The target was an acyl-CoA thioesterase from Actinomycetes.

Target sequence: MTSQVSQPTQRAEKLTFPVPIRWSDQDANGHVNNARILTLVEEGRIQAGYRWWGANPDESSPRVVRAMSVDYRNAVHYGPETTIDVWISRIGTTSYTVSQELFQQGRSCVSAEVVIVILDRDTRQPLALPESIRETLHANLFSDQTPQN

Starting minibinder sequence: SNQYVDGLLALLKGISPEAYEVGKRIMENYDTLPMPAKMFLAYLDVAIERGGSELYIDFARELLAEMTKVSPEMKADMQALVDLIEEAFANR

Backbone model:
Amino acid sequence: MTSQVSQPTQRAEKLTFPVPIRWSDQDANGHVNNARILTLVEEGRIQAGYRWWGANPDESSPRVVRAMSVDYRNAVHYGPETTIDVWISRIGTTSYTVSQELFQQGRSCVSAEVVIVILDRDTRQPLALPESIRETLHANLFSDQTPQN
Amino acid sequence: SNQYVDGLLALLKGISPEAYEVGKRIMENYDTLPMPAKMFLAYLDVAIERGGSELYIDFARELLAEMTKVSPEMKADMQALVDLIEEAFANR
Repeated sequence: MTSQVSQPTQRAEKLTFPVPIRWSDQDANGHVNNARILTLVEEGRIQAGYRWWGANPDESSPRVVRAMSVDYRNAVHYGPETTIDVWISRIGTTSYTVSQELFQQGRSCVSAEVVIVILDRDTRQPLALPESIRETLHANLFSDQTPQN
Repeated sequence: SNQYVDGLLALLKGISPEAYEVGKRIMENYDTLPMPAKMFLAYLDVAIERGGSELYIDFARELLAEMTKVSPEMKADMQALVDLIEEAFANR
């Protein structure tokens, strides 16, 4: 009945990947353009997906992006070492949120929140998240909760 | 023309004639490659630019090992390419 009261702090770690920025990704202002940044963010989700679901998840129910928000905090440049963190930040009934944060030299440059839904292959309607997917999502859930003192 | 493809081929020519020829086969129809294959090539590009960075080579190999949307022939060429790059920098 009161299962929420004693829930421990989430212990999953964020996944971190190197980001392959090329000199030619820069625009005339010396910044990686925003469209290329979105591609790099998507590539991070693809890599995380391999870790979460395997190389060929053999899913009968496609995953689709329902909504995405991106915060461009600092310009991204060619040269500095660049990484992207990827984690699950919310699990709903038919959707989940993947959060991502791109860093250069320890500075947060871009953050993204991506709402993903699972669709029935035949009806194209949202499905409740299958139990096996829910288990993987929970294993990778990282929340910004302050621990109880 | 694809500026990304031209740039990577130029880097591969600097690795060896064999790396260049393998790279040409892989990128012949670059626009039709699945996203993981394009990511593999991007990691190799950065690996070369960073002097044979083991980090980027290792991530390219992990991505290749998980890759399922390319033909066996393409996968073999991609394996040969990463081997040639790693070998070239191991001899330095």

All structures and binding effects described here are model predictions, and experiments might show otherwise.

With E62R, the binder was predicted to bind about as tightly as the starting design, which remained the incumbent. Binder E62, on helix 4, had formed a salt bridge with target R51, and the substitution put a positive charge beside that arginine instead. The contacts did not explain why trading an attraction for a likely repulsion had no evident cost.

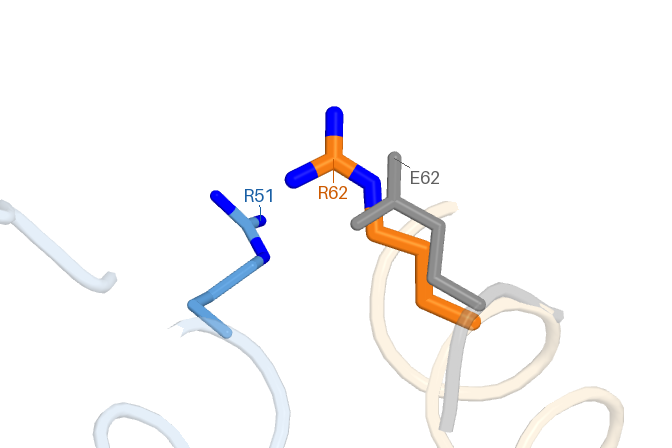
E62R beside target R51, with the old side chain in gray, the new one in orange and the target residue in blue. Dashes in these pictures mark polar contacts in a single prediction; the text counts only contacts that most of the models share.

For the M39K/A42I mutant, predicted binding was far weaker than that of the incumbent. On helix 3, binder M39 had packed against target E43, I46 and Q47, and binder A42 against target P20. The mutant could not be placed reliably on the target. A lysine charge may have been costly in a packed site, or the branched isoleucine may have crowded the proline, but the two effects could not be separated.

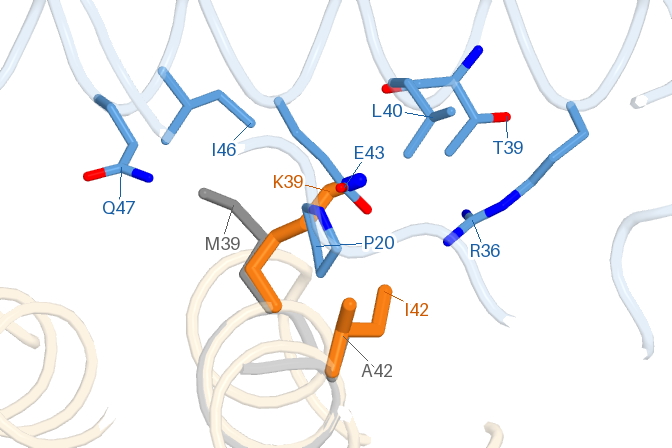
M39K/A42I laid onto the earlier design's pose, near target P20, E43, I46 and Q47.

In the model, Y43S appeared to leave the binder worse at binding the target. Binder Y43, on helix 3, had rested against target P18, P20 and Q47 while hydrogen bonding to Q47 and the backbone of P18. No dependable binding geometry emerged for the mutant. Serine retains a hydroxyl, but probably lacked both the reach for those bonds and the surface to cover the prolines.

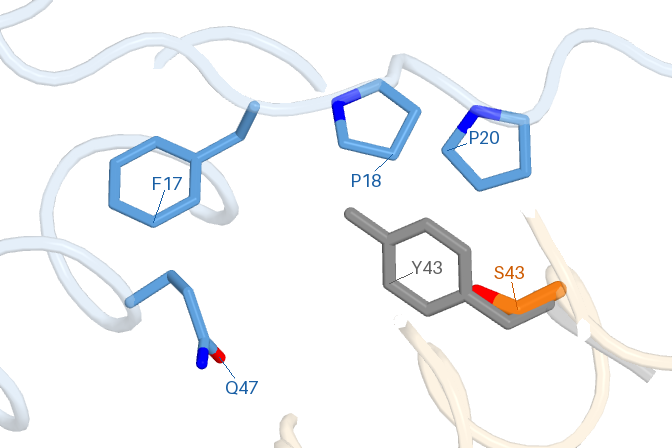
Y43S with target F17, P18, P20 and Q47.

Adding Y56D/L63I was expected to make binding far weaker. Both positions lie on helix 4, where Y56 had contacted target P18 and L63 had contacted target Y50. The mutant's placement was uncertain. Aspartate is a poor partner for a nonpolar proline ring, and isoleucine branches closer to the backbone than leucine, so either substitution could have contributed.

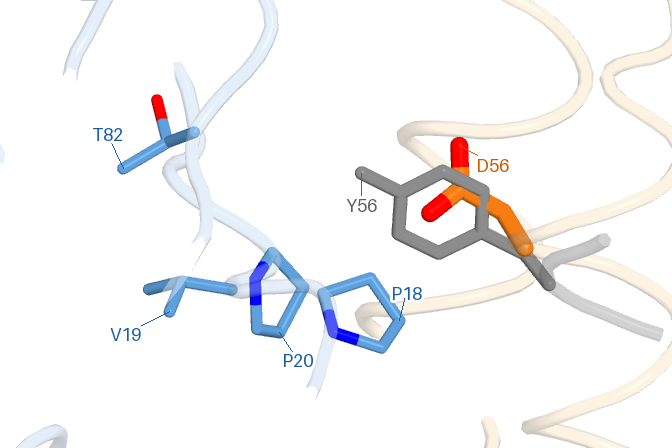
Y56D with target P18, V19, P20 and T82.

Carrying Y56Q alone, the binder was predicted to hold the target far more loosely. Again the model found no convincing arrangement of the complex. Replacing binder Y56 was thus damaging even with binder L63 intact and no charge introduced, which suggested that the aromatic ring against target P18 mattered.

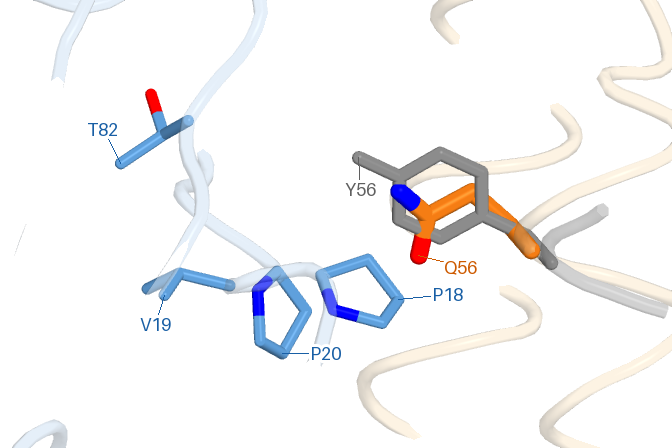
Y56Q with target P18, V19, P20 and T82.

The computed binding of the F59A mutant was stronger than that of the incumbent. Binder F59, on helix 4, had packed against target F17 and P18, whereas alanine only grazed P18. Elsewhere, binder E66 gained a salt bridge with target R51. Removing the bulky ring may have let the helix settle more favorably, outweighing the lost packing. F59A was carried forward.

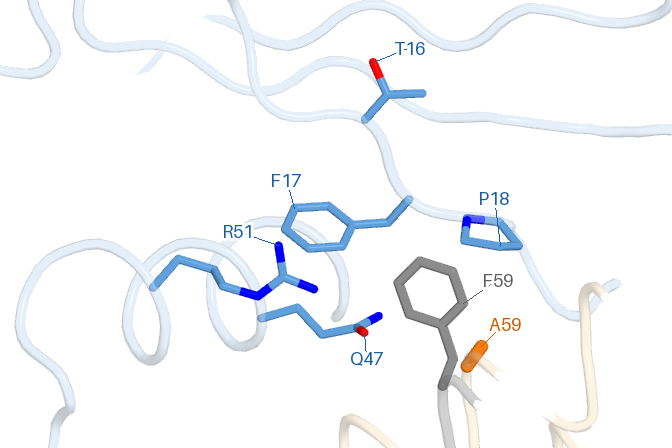
F59A with target F17, P18, Q47 and R51.

In the model, V46Y/Y56M left the binder far worse at binding. Binder V46, on helix 3, had sat against target P20. In the current incumbent, binder Y56 both touched target P18 and hydrogen bonded to the backbone of target V19. The mutant had no trustworthy placement. Tyrosine may have been too large for the valine's site, and methionine offers neither a ring nor a hydroxyl, but neither substitution was tested alone.

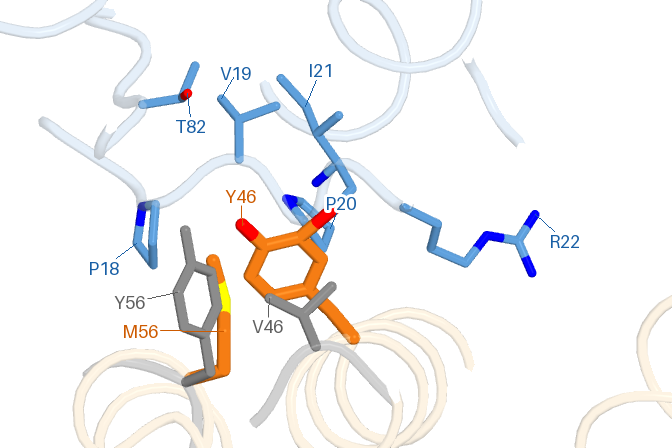
V46Y/Y56M with target P18, V19, P20 and R22.

Adding E62R to the F59A incumbent was predicted to make binding far tighter. As before, the salt bridge from binder E62 to target R51 gave way to two neighboring positive charges, so the local contacts did not account for the gain. The only sequence difference from the earlier E62R mutant was F59A, which may have given the arginine room or altered how helix 4 met the target. F59A/E62R became the incumbent.

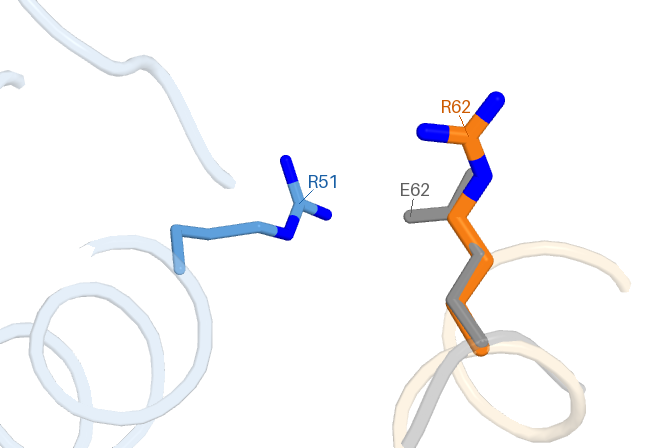
E62R beside target R51.

With D45E/D58E, the binder was predicted to bind more tightly. Binder residue 45, on helix 3, lay against target R22 both before and after, while binder residue 58, on helix 4, had no persistent target contact in either form. The longer glutamate may have fitted better along the positively charged arginine, although this pair alone could not assign the credit. Both substitutions were kept.

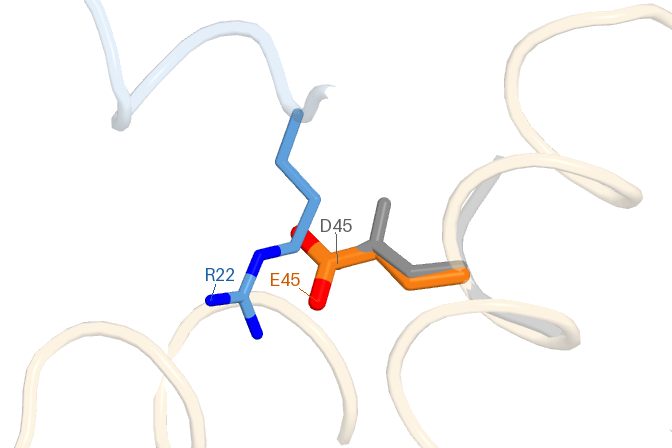
D45E beside target R22.

For the L63R mutant, modelled binding was far weaker than that of the incumbent. Binder L63 had packed against target Y50, whereas the arginine lay against target E43 and I46 and formed a salt bridge with E43. The binder shifted, bringing its Y4 onto target S24, with a backbone hydrogen bond, and its M39 onto target P20. Meanwhile, binder M35 lost target E42 and I46, and binder M39 lost target Q47. The new contacts apparently did not repay the disrupted packing.

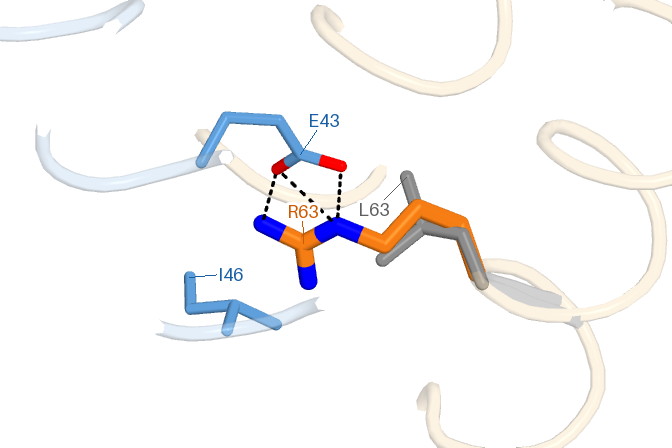
L63R with target E43 and I46, with the old binder laid onto the new pose.

In the model, E54P appeared to leave the binder no better or worse at binding. Neither glutamate nor proline at this helix 4 position engaged the target consistently. Proline often disrupts helices, but was perhaps tolerated because it sat near the start of this one. The incumbent was unchanged.

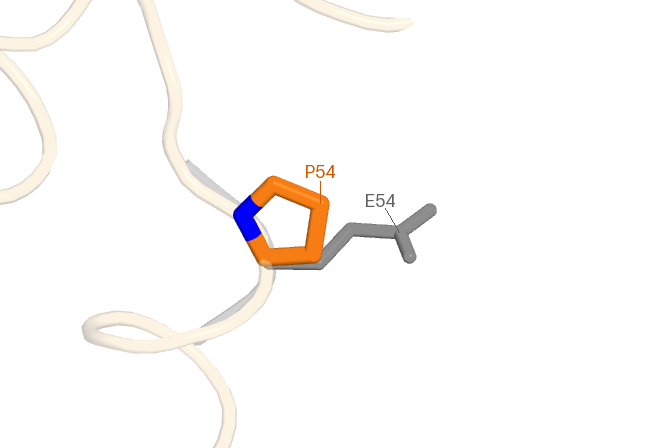
E54P, with no target residue close enough to be drawn.

Adding I48V was expected to make little difference to binding. This helix 3 position made no lasting contact with the target before or after the side chain was shortened. Binder Y4 picked up a contact with target S24 without evident benefit, and the substitution was not retained.

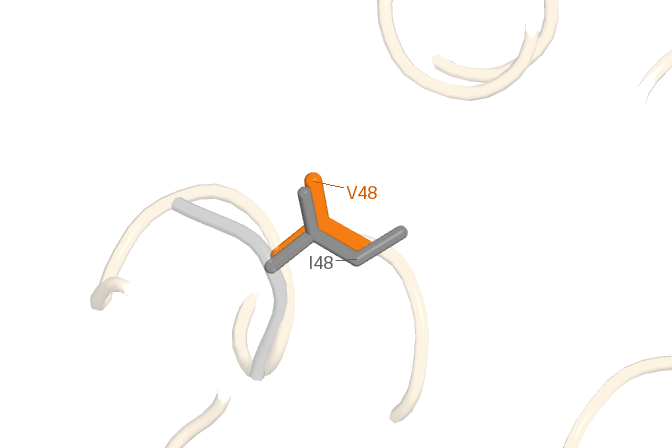
I48V, with no target residue near enough to appear.

With L63F, the binder was predicted to bind far more loosely. Phenylalanine kept the leucine's contact with target Y50 and also reached target Q47. However, the salt bridge from binder E66 to target R51 was lost, as was the contact of binder loop residue T68 with target A55. The larger ring may have propped the end of helix 4 away from the target, suggesting that hydrophobicity alone was not enough here.

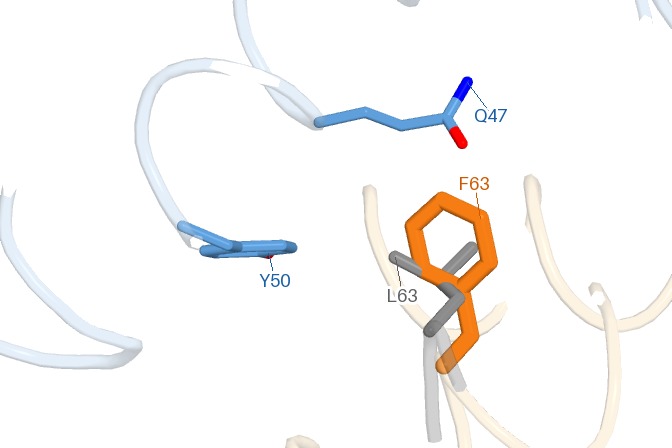
L63F with target Q47 and Y50.

The predicted binding of the Q3E/L63R mutant was far weaker than that of the incumbent. On helix 1, binder residue 3 merely went from brushing target S24 to brushing target W23. Binder R63 again formed a salt bridge with target E43 and lay against target I46, and a hydrogen bond replaced the leucine's packing against target Y50. Binder Y43 gained contacts with target E43, and binder M39 with target P20, but binder M35 and M39 lost the same packing as with L63R alone. That resemblance pointed to the arginine as the likely cause.

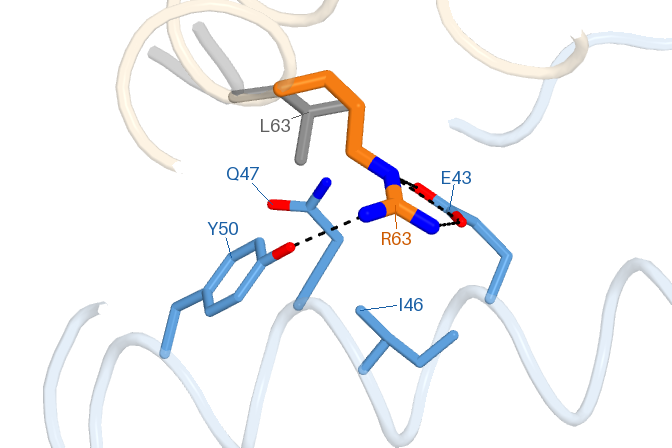
L63R with target E43, I46, Q47 and Y50.

In the model, G14P left binding essentially unchanged. The substitution replaced a flexible residue with a rigid one on binder helix 1, but neither had a stable contact with the target. It was not carried forward.

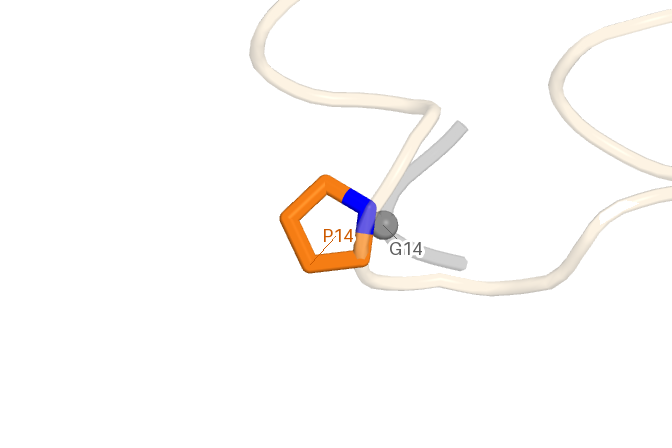
G14P, with no target residue within drawing range.

Adding E45D, a return to the starting residue, was expected to make binding weaker. Both side chains lay against target R22 and carried the same charge, so glutamate's extra methylene plausibly gave a better fit or reach. Because binder E58 stayed in place, this mutant isolated position 45 and supported a role for D45E in the earlier paired gain. Binder E45 was retained.

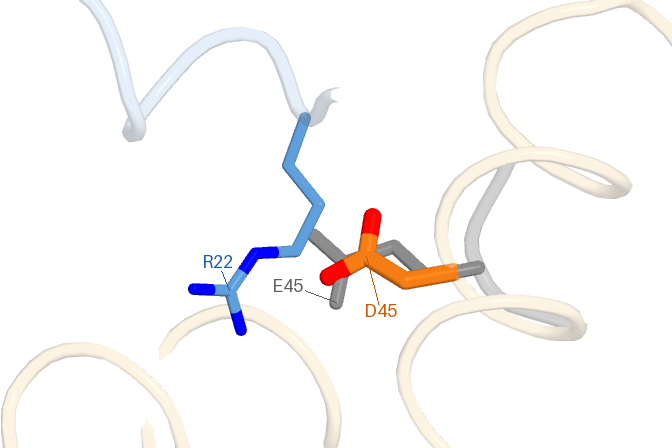
E45D beside target R22.

The best design overall was D45E/D58E/F59A/E62R. It was predicted to bind far more strongly than the starting design, and its interface was modelled with confidence.

Final minibinder sequence: SNQYVDGLLALLKGISPEAYEVGKRIMENYDTLPMPAKMFLAYLEVAIERGGSELYIEAARRLLAEMTKVSPEMKADMQALVDLIEEAFANR

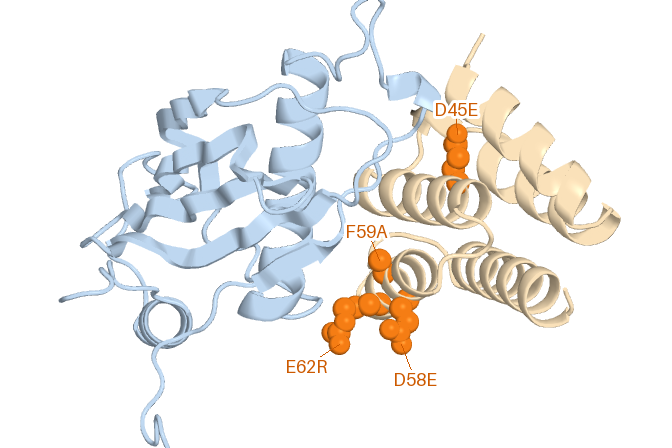
The whole final complex, with the target in pale blue, the binder in pale orange and the side chains of D45E/D58E/F59A/E62R as orange spheres.

Taken together, the predictions favored a binder that covered target P18 and P20 with aromatic and compact nonpolar side chains. Binder Y43 and Y56 had the clearest support, with Y43 adding hydrogen bonds to target Q47 and the P18 backbone. Binder A42, V46 and L55 completed this patch, while binder M35 and M39 lay along the target helix spanning E42 to Q47. At the polar edge, glutamate was preferred to aspartate at binder position 45, against target R22. Hydrogen bonds from binder Y4, E49 and R50 to target D25, Y78 and the G79 backbone, respectively, were present but never tested by substitution.

On helix 4, the predictions favored a small residue at position 59 and, in that setting, arginine at 62, which packed against target R51 despite their like charges. Binder E66 supplied a salt bridge to the same target arginine, and leucine was the best residue tried at binder position 63, against target Y50. The changes to avoid were removing either interface tyrosine, Y43 or Y56, and placing arginine or phenylalanine at 63. Lysine at 39 and larger residues at 42 or 46 were also suspect, although each was seen only in a double mutant. Single substitutions at binder positions 14, 48 and 54, outside the contact surface, brought no predicted benefit.